Scientist: How does a nanobody hold on to a surface where greasy side chains sit among charges and exposed backbone? Burying the first pays, but burying the others without partners is costly. The target is an AraC-family transcriptional regulator from Bacillota, possibly just one domain of it.

Target sequence: MDMKDLILEIIEHIESNLGQEMNLDTIADKFGYSKFHLNRIFFENVGATIYKYIQFRRLSVAAEKLVTTGKPIVEIAYDTGYQSQQAFSIAFRQFYGYTPLQYRRIGVFIPLLKRFTAQNIIISLYENINMPFAA

Starting nanobody: QVQLVESGGGLVQPGRSLRLSCAASGYTFGIFASAWYRQAPGKQRELVASIELLNSTNYADSVKGRFTISRDNGKNTVYLQMNSLKPEDTAVYYCNVLPPAYWGQGTQVTVSS

Folding the sequences together gives this model.
């Protein structure tokens, strides 16, 4: 399995499990790598650590659901992997600058991060860009 | 302290181009996602274009093919290239960056004969 295929399989695993508990140890065990090596490979190819990718994807999916659906906020929190509405609201406000209710009322969705795809790998190689992240 | 400095607005004739810039200073984490919004008098603020962490872009249908969002993380700056401007593009344009969310104060774009 080459490096591109590995990254896309990790992405598929993450995306299929955004609403479930995930941690780096479990993901590393699934793919047969040390967690440090896997996270480095992922960062070099995706431009984010696995943990940041999961966090930003959860918040982006939640933001979309807040704008495009009428689902109760507590339901959105659980559907996107948070253990409580309070934990969700704190994280959401930290990253979007609004409470979930305020964001819903604005009615305009901006993803923090879209799902990573094979096309993103091709675009990254074409632009010859290694996007730095602040830790 | 983070500051957003918007520039590039102004009065132009239909069919001309403008390039808006939004420079973020004091930002320690870089720009992960950004968007340009606009608000015309008497209308709700609408999303014009967005760019996310890995450079995927979205555009309002009304600007597709005419506007291009881009960014330079080395300069913490987001751009909106606006070609083939129409009177309907007249609005105050707002820059937004996240995380955490910061908004610019807006720059006026007026397209008229």

Colleague: Every structure and binding verdict here comes from computation, not experiment. Numbering runs sequentially along each chain, without an antibody scheme, and all mutations are in the binder.

Scientist: The starting design has no reliable pose, so Ala101 in CDR3 has no contacts to speak of. How would you describe the impact of Ala101Leu on binding?

Colleague: Strongly positive, by prediction. Leu101 rests against target Tyr98 and Ile110, and its backbone hydrogen-bonds to that of target Tyr96. The larger side chain probably gives the loop an anchor. This becomes the current lead.

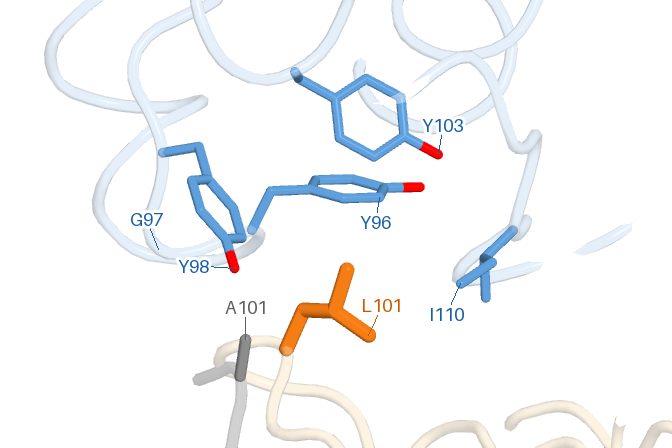
Ala101Leu near target Tyr96, Tyr98 and Ile110, with the old side chain gray, the new one orange and target residues blue. These views use one predicted model apiece and draw its polar contacts as dashes; the discussion ignores those that don't recur across predictions.

Scientist: In CDR2, Leu53 touches target Phe56 and pairs backbones with target Leu112, while Asn58 grazes target Lys114. Should I worry about Leu53Phe with Asn58Asp?

Colleague: No, predicted binding improves greatly, and both are carried forward. Phe53 keeps those contacts and adds target Lys52, while Asp58 forms a salt bridge with target Lys114. A broader ring and a complementary charge could each help.

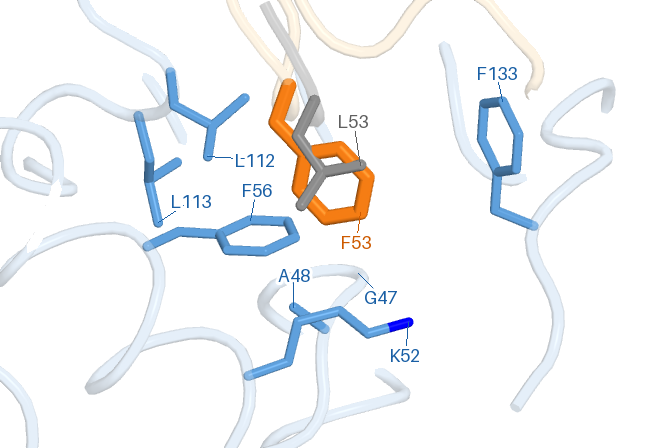
Leu53Phe beside target Lys52, Phe56 and Leu112.

Scientist: Ile31 in CDR1 has no lasting target contact, and Phe53 sits as you describe. Which binds more tightly, the current lead or a variant with Ile31Phe and Phe53Val?

Colleague: The lead, by a wide predicted margin. Phe31 finds no steady partner either. Val53 touches target Phe56, Leu113 and Phe133 but loses the backbone hydrogen bond. A short, branched side chain may fit poorly here, though Phe31 could share the blame.

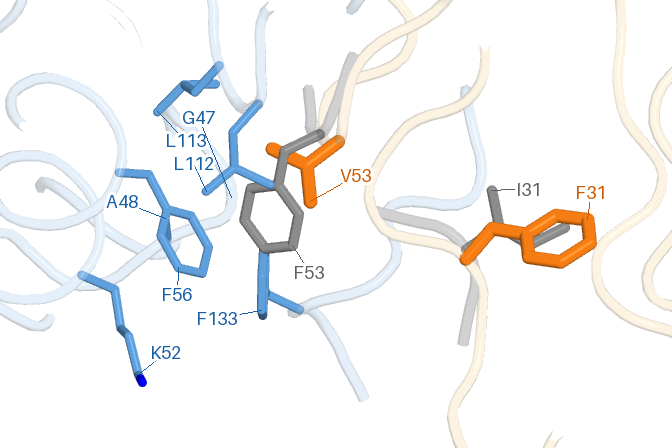
Phe53Val and Ile31Phe, with target Phe56, Leu112, Leu113 and Phe133.

Scientist: Glu52 in CDR2 lies against target Leu113 and Lys114, hydrogen-bonding to the latter's backbone. How would binding shift with Glu52Leu plus Phe53Arg, which replaces the ring beside target Phe56?

Colleague: It would likely weaken sharply, and no dependable pose emerges. Leucine's side chain cannot make that hydrogen bond, and arginine would bring positive charge near the target's lysines. Either might be responsible.

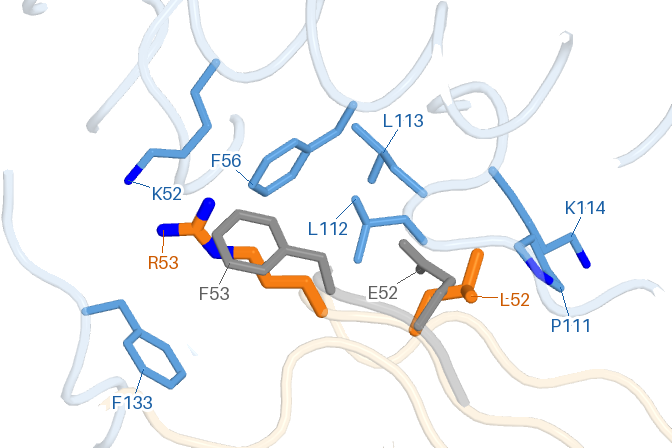
Phe53Arg and Glu52Leu laid onto the earlier design's pose, near target Lys52, Phe56, Leu113 and Lys114.

Scientist: Leu54 in CDR2 nestles among target Val46, Gly47, Leu113 and Phe116. Pro100 in CDR3 brushes target Phe95, Tyr96 and Gly97. What is the impact of Leu54Phe with Pro100Ile?

Colleague: Very negative, the model suggests, with no trustworthy pose. The ring may crowd leucine's niche, or losing proline may loosen CDR3.

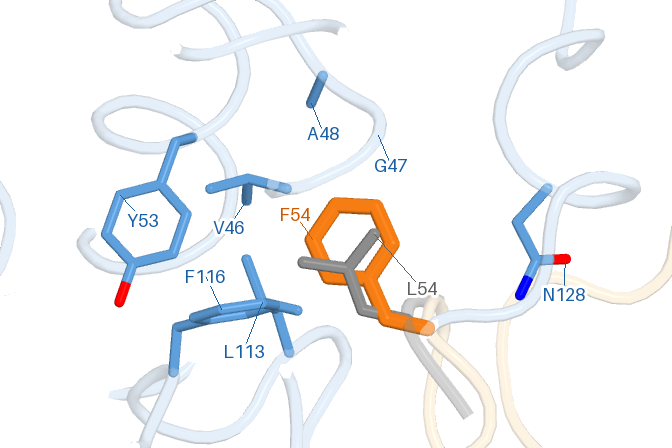
Leu54Phe among target Val46, Gly47, Leu113 and Phe116.

Scientist: Phe32 in CDR1 contacts target Phe56 and Leu112. Leu101 touches target Tyr98, Tyr103 and Ile110, and pairs backbones with target Tyr96. Might Phe32Ile with Leu101Asn wreck binding?

Colleague: No, it is predicted to enhance it greatly, making this the current lead. Ile32 keeps its neighbors and adds target Phe95. Asn101 lies against target Tyr96 and Tyr98, hydrogen-bonding to the former's backbone and to the latter. Binder Leu47 gains target Val108 and Ile110, and binder Ser50 also reaches that isoleucine. Binder Tyr37 loses its hydrogen bond to the backbone of target Phe109, and Phe53 leaves target Lys52. The interface seems to settle differently, but neither mutation can be credited alone.

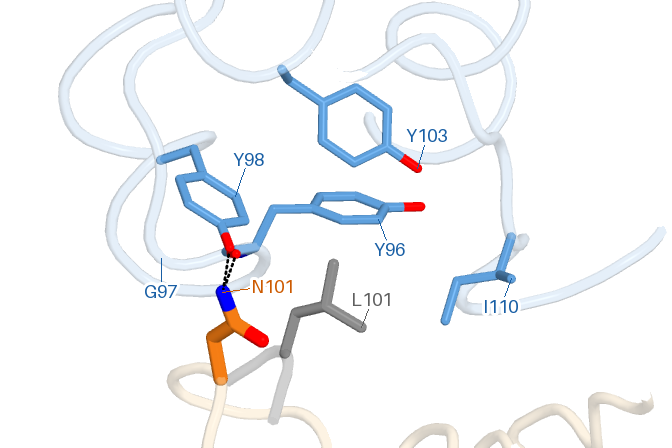
Leu101Asn beside target Tyr96, Tyr98 and Ile110.

Scientist: Phe53 now touches target Ala48, Phe56 and Leu113, and Asn101 has those hydrogen bonds. Compare Phe53Leu plus Asn101Gln with the lead: which binds more tightly?

Colleague: The lead is predicted to, by far. Leu53 keeps the backbone pairing but loses target Ala48, and Gln101 merely rests on target Tyr98. The pose shifts, separating binder Leu47 from target Val108 and Ile110. Glutamine's extra methylene may misplace the amide.

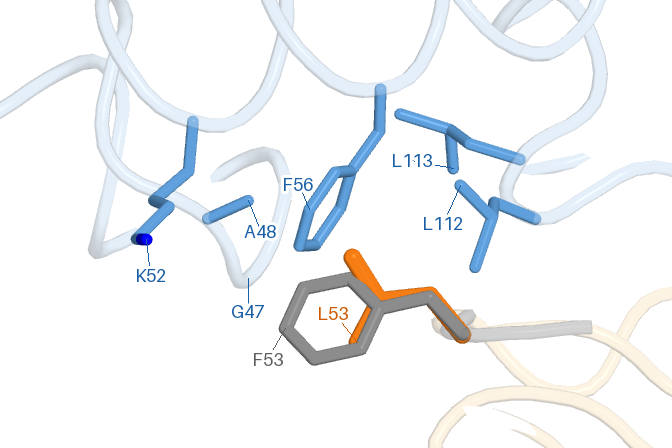
Phe53Leu near target Ala48, Phe56, Leu112 and Leu113.

Scientist: Ser56 in CDR2 skims target Lys114 and Asn120, and Pro100 now hydrogen-bonds backbone to backbone with target Gly97. How would binding shift with Ser56Tyr and Pro100His?

Colleague: It would probably weaken. Tyr56 leans on target Asn120, His100 pairs with the backbone of target Phe95 instead, and Asn101 loses its hydrogen bond to target Tyr98. Proline may help keep CDR3 in register.

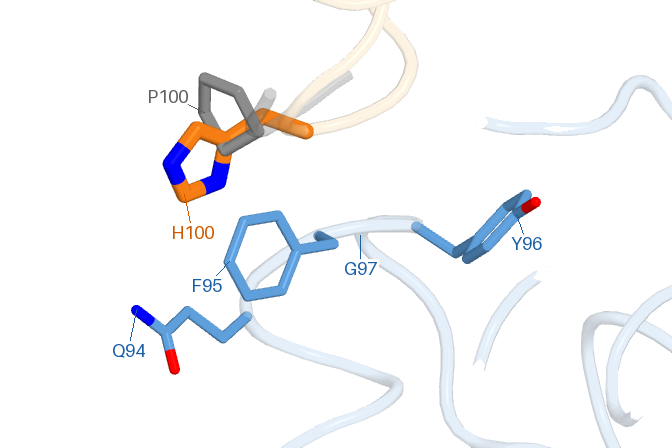
Pro100His beside target Phe95, Tyr96 and Gly97.

Scientist: Take the ring by target Ala48 and the amide by target Tyr96 and Tyr98 again. What is the impact of Phe53Leu with Asn101Pro?

Colleague: Negative, most likely, though less so than with glutamine. Leu53 trades target Ala48 for Phe133. Pro101 touches target Tyr96 and Gly97 without hydrogen bonds, and Pro100 loses its backbone pairing. Proline lacks both a side-chain amide and a backbone NH, which may matter, though the contacts don't explain why it fares better than glutamine.

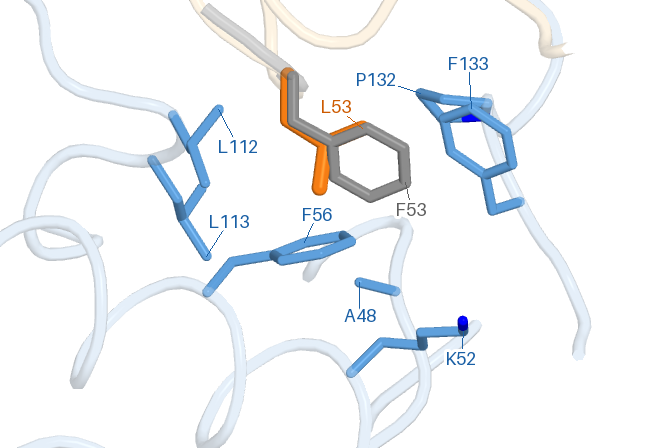
Phe53Leu with target Ala48, Phe56, Leu113 and Phe133.

Scientist: Glu52 now spans target Pro111, Leu113 and Lys114, still bonded to the lysine's backbone. Should I be concerned about Glu52Tyr with Asn101Gly, which removes the side chain beside target Tyr98?

Colleague: Yes, binding is predicted to worsen greatly. Tyr52 loses the hydrogen bond and target Leu113, while Gly101 hardly reaches target Tyr96 and Tyr98. Both positions probably give up useful polar anchors.

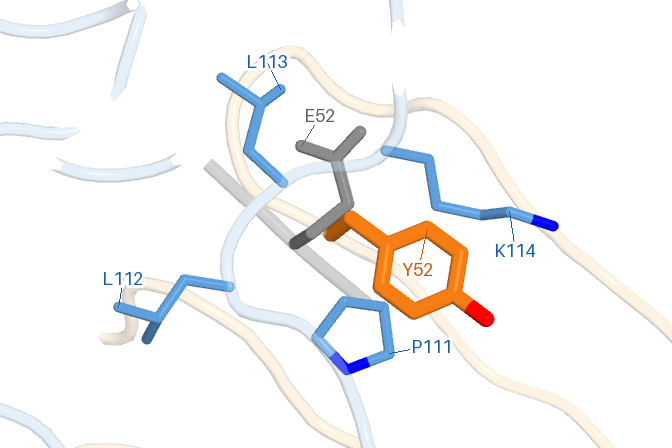
Glu52Tyr beside target Pro111, Leu113 and Lys114.

Scientist: Starting from those same contacts, which binds more tightly, Glu52Tyr with Asn101Ala or the lead?

Colleague: The lead, with a large computed advantage. Tyr52 reaches target Ile110 but again makes no hydrogen bond. Ala101 only grazes the target's Tyr96 to Tyr98 stretch, and Pro100 loses its backbone pairing. A methyl in place of glycine's hydrogen apparently rescues little.

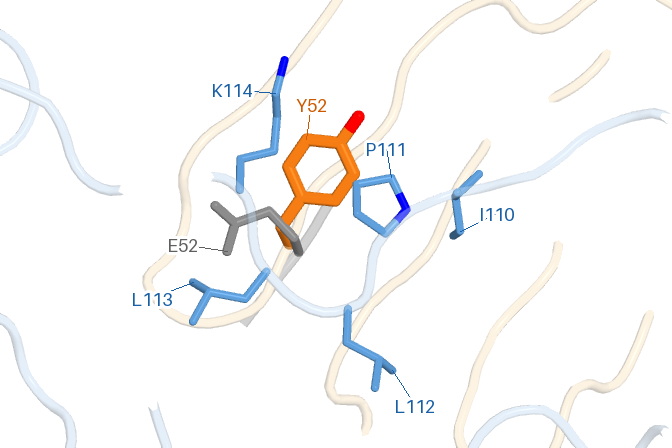
Glu52Tyr near target Ile110, Pro111 and Lys114.

Scientist: Ile32 sits among target Phe56, Phe95 and Leu112, while binder Asn96 in CDR3 just brushes target Ile110. How would binding shift with Ile32Met and Asn96Thr?

Colleague: It is expected to weaken greatly, and the pose becomes uncertain. Flexible methionine may fill that cluster less well, or threonine may disturb the base of CDR3. There are no contacts to settle it.

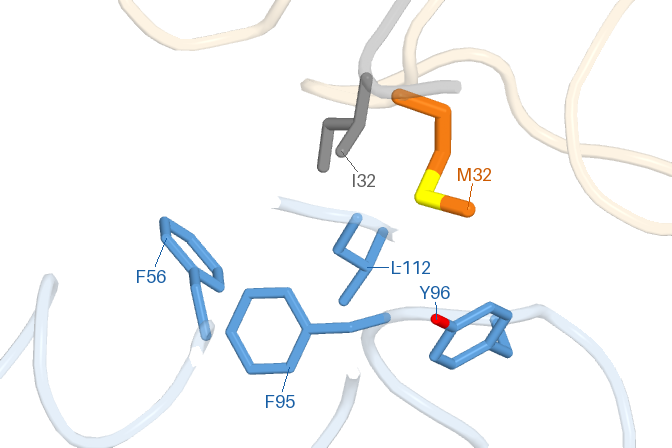
Ile32Met among target Phe56, Phe95 and Leu112.

Scientist: Glu52 holds the backbone of target Lys114, which Ser56 only skims. How would you describe the impact of Glu52Val with Ser56Tyr?

Colleague: Strongly negative in the prediction. Tyr56 touches target Leu113 and Lys114 and hydrogen-bonds to target Asn120. But Val52 reaches only target Pro111 and Leu112, Asp58 loses its salt bridge, and Asn101 loses its hydrogen bond to target Tyr98. The new contacts seemingly cannot replace the acidic grip on the lysine.

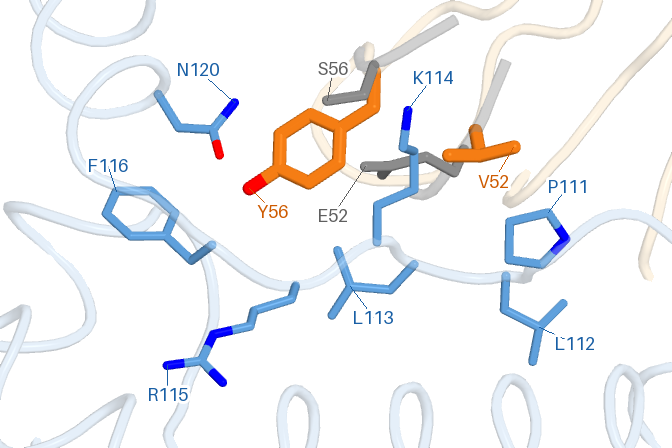
Glu52Val and Ser56Tyr, with target Pro111, Leu112, Lys114 and Asn120.

Scientist: Leu54 touches target Val46, Gly47 and Leu113. Binder Leu98 in CDR3 touches target Tyr96, Ile110 and Leu112. Could Leu54Ile with Leu98Val damage binding?

Colleague: Yes, the predicted loss is large. Ile54 swaps target Leu113 for Phe116, while Val98 keeps the same neighbors. Elsewhere, binder Ala33 parts from target Leu112, and Asn101 loses its hydrogen bond to target Tyr98. Branching closer to the backbone may alter how both loops sit.

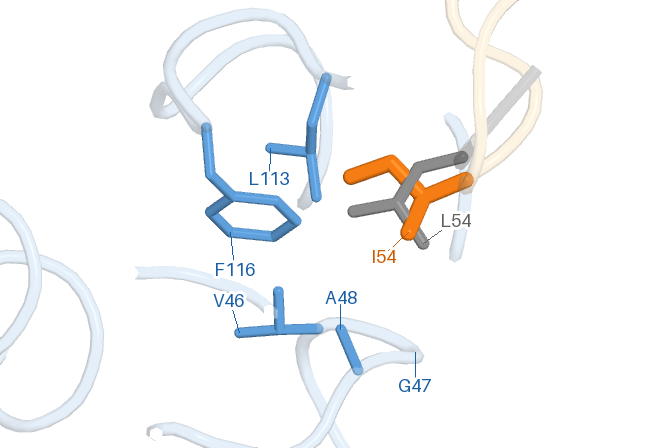
Leu54Ile among target Val46, Gly47, Leu113 and Phe116.

Scientist: Glu52 and Pro100 hydrogen-bond to the target backbone at Lys114 and Gly97, respectively. Which binds more tightly, the lead or Glu52Pro with Pro100Glu?

Colleague: The model strongly favors the lead. Pro52 touches only target Lys114, with no hydrogen bond, and Ile32 loses target Leu112. Glu100 pairs with target Phe95, as histidine does, again suggesting that proline sets the loop's register.

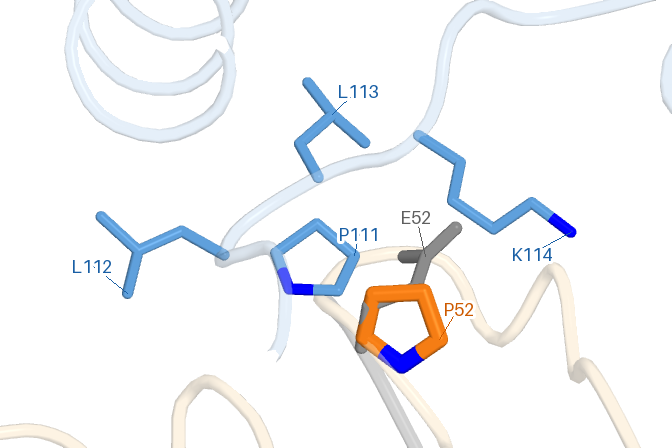
Glu52Pro beside target Pro111, Leu113 and Lys114.

Scientist: Binder Leu54 sits by target Val46 and Leu113, and binder Leu98 by target Ile110 and Leu112. How would binding shift with Leu54Arg and Leu98Phe?

Colleague: It would likely fall steeply, with no convincing pose. Arginine would put charge into a greasy niche, and phenylalanine may be too bulky for its spot.

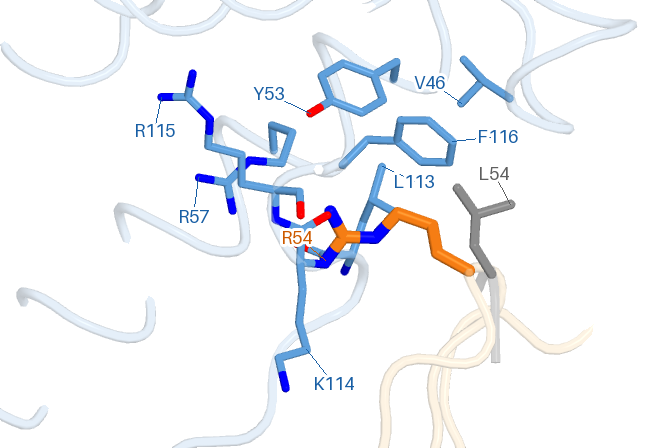
Leu54Arg laid onto the earlier design's pose, near target Val46, Arg57, Leu113 and Phe116.

Scientist: Ala33 in CDR1 touches target Leu112, and Glu52 lies along target Pro111, Leu113 and Lys114. What is the impact of Ala33Ile with Glu52Tyr?

Colleague: Very negative, most likely. Ile33 adds target Ile110, but Tyr52 again lacks the hydrogen bond. Ile32 loses target Leu112, and binder Tyr37 and Leu47 lose target Val108. The added bulk may push neighbors away, though tyrosine accompanies a large predicted loss wherever it is tried at 52.

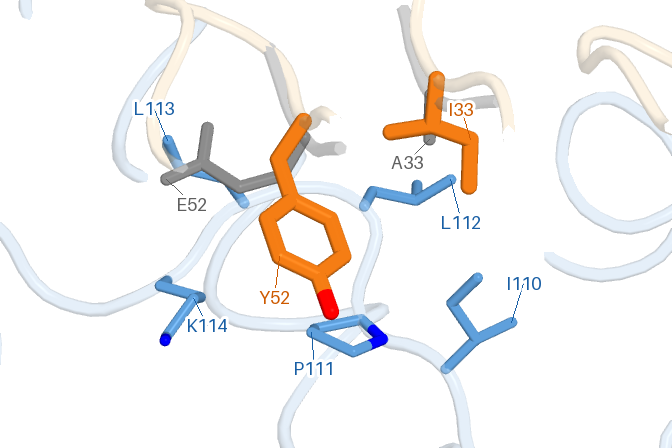
Glu52Tyr and Ala33Ile, with target Ile110, Pro111, Leu112 and Lys114.

Scientist: Which design is best overall?

Colleague: The one carrying Phe32Ile, Leu53Phe, Asn58Asp and Ala101Asn, the last by way of leucine. It is predicted to bind far better than the start, with a confidently modelled interface.

Final nanobody: QVQLVESGGGLVQPGRSLRLSCAASGYTFGIIASAWYRQAPGKQRELVASIEFLNSTDYADSVKGRFTISRDNGKNTVYLQMNSLKPEDTAVYYCNVLPPNYWGQGTQVTVSS

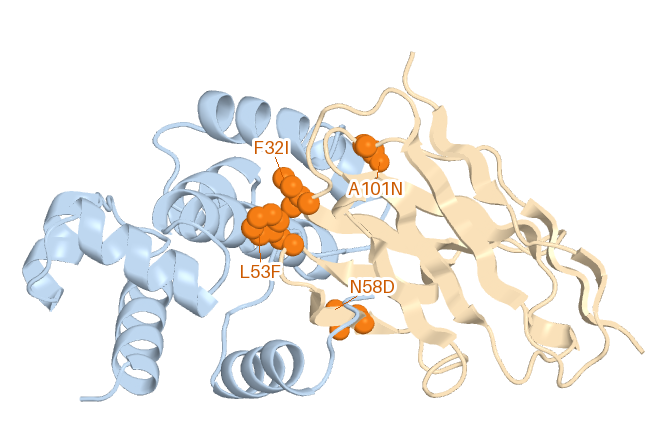
The whole final complex, with the target pale blue, the binder pale orange and side chains that differ from the start as orange spheres.

Scientist: So what does this target want from a binder?

Colleague: The predictions favor closely fitted nonpolar side chains with well-placed polar ones beside them. Binder Ile32 and Phe53 cover target Phe56, and Phe53 also pairs backbones with target Leu112. Binder Leu54 fits against target Val46 and Leu113, and binder Leu98 against target Tyr96, Ile110 and Leu112. Small Ala33 and Ala35, with framework Tyr37 and Leu47, complete the contact along the target's Val108 to Leu112 stretch.

Around target Lys114, the predictions favor acids: Glu52 for its backbone and Asp58 for its charge. At the target's Tyr96 to Tyr98 stretch, they favor proline at binder 100 and asparagine's short amide at 101.

They disfavor replacing Glu52 with nonpolar or aromatic residues, shrinking Phe53, putting arginine at 53 or 54, reshaping binder Leu54 or Leu98, and giving up Pro100 or Asn101. Because nearly all these mutations come in pairs, each single-position preference remains an inference.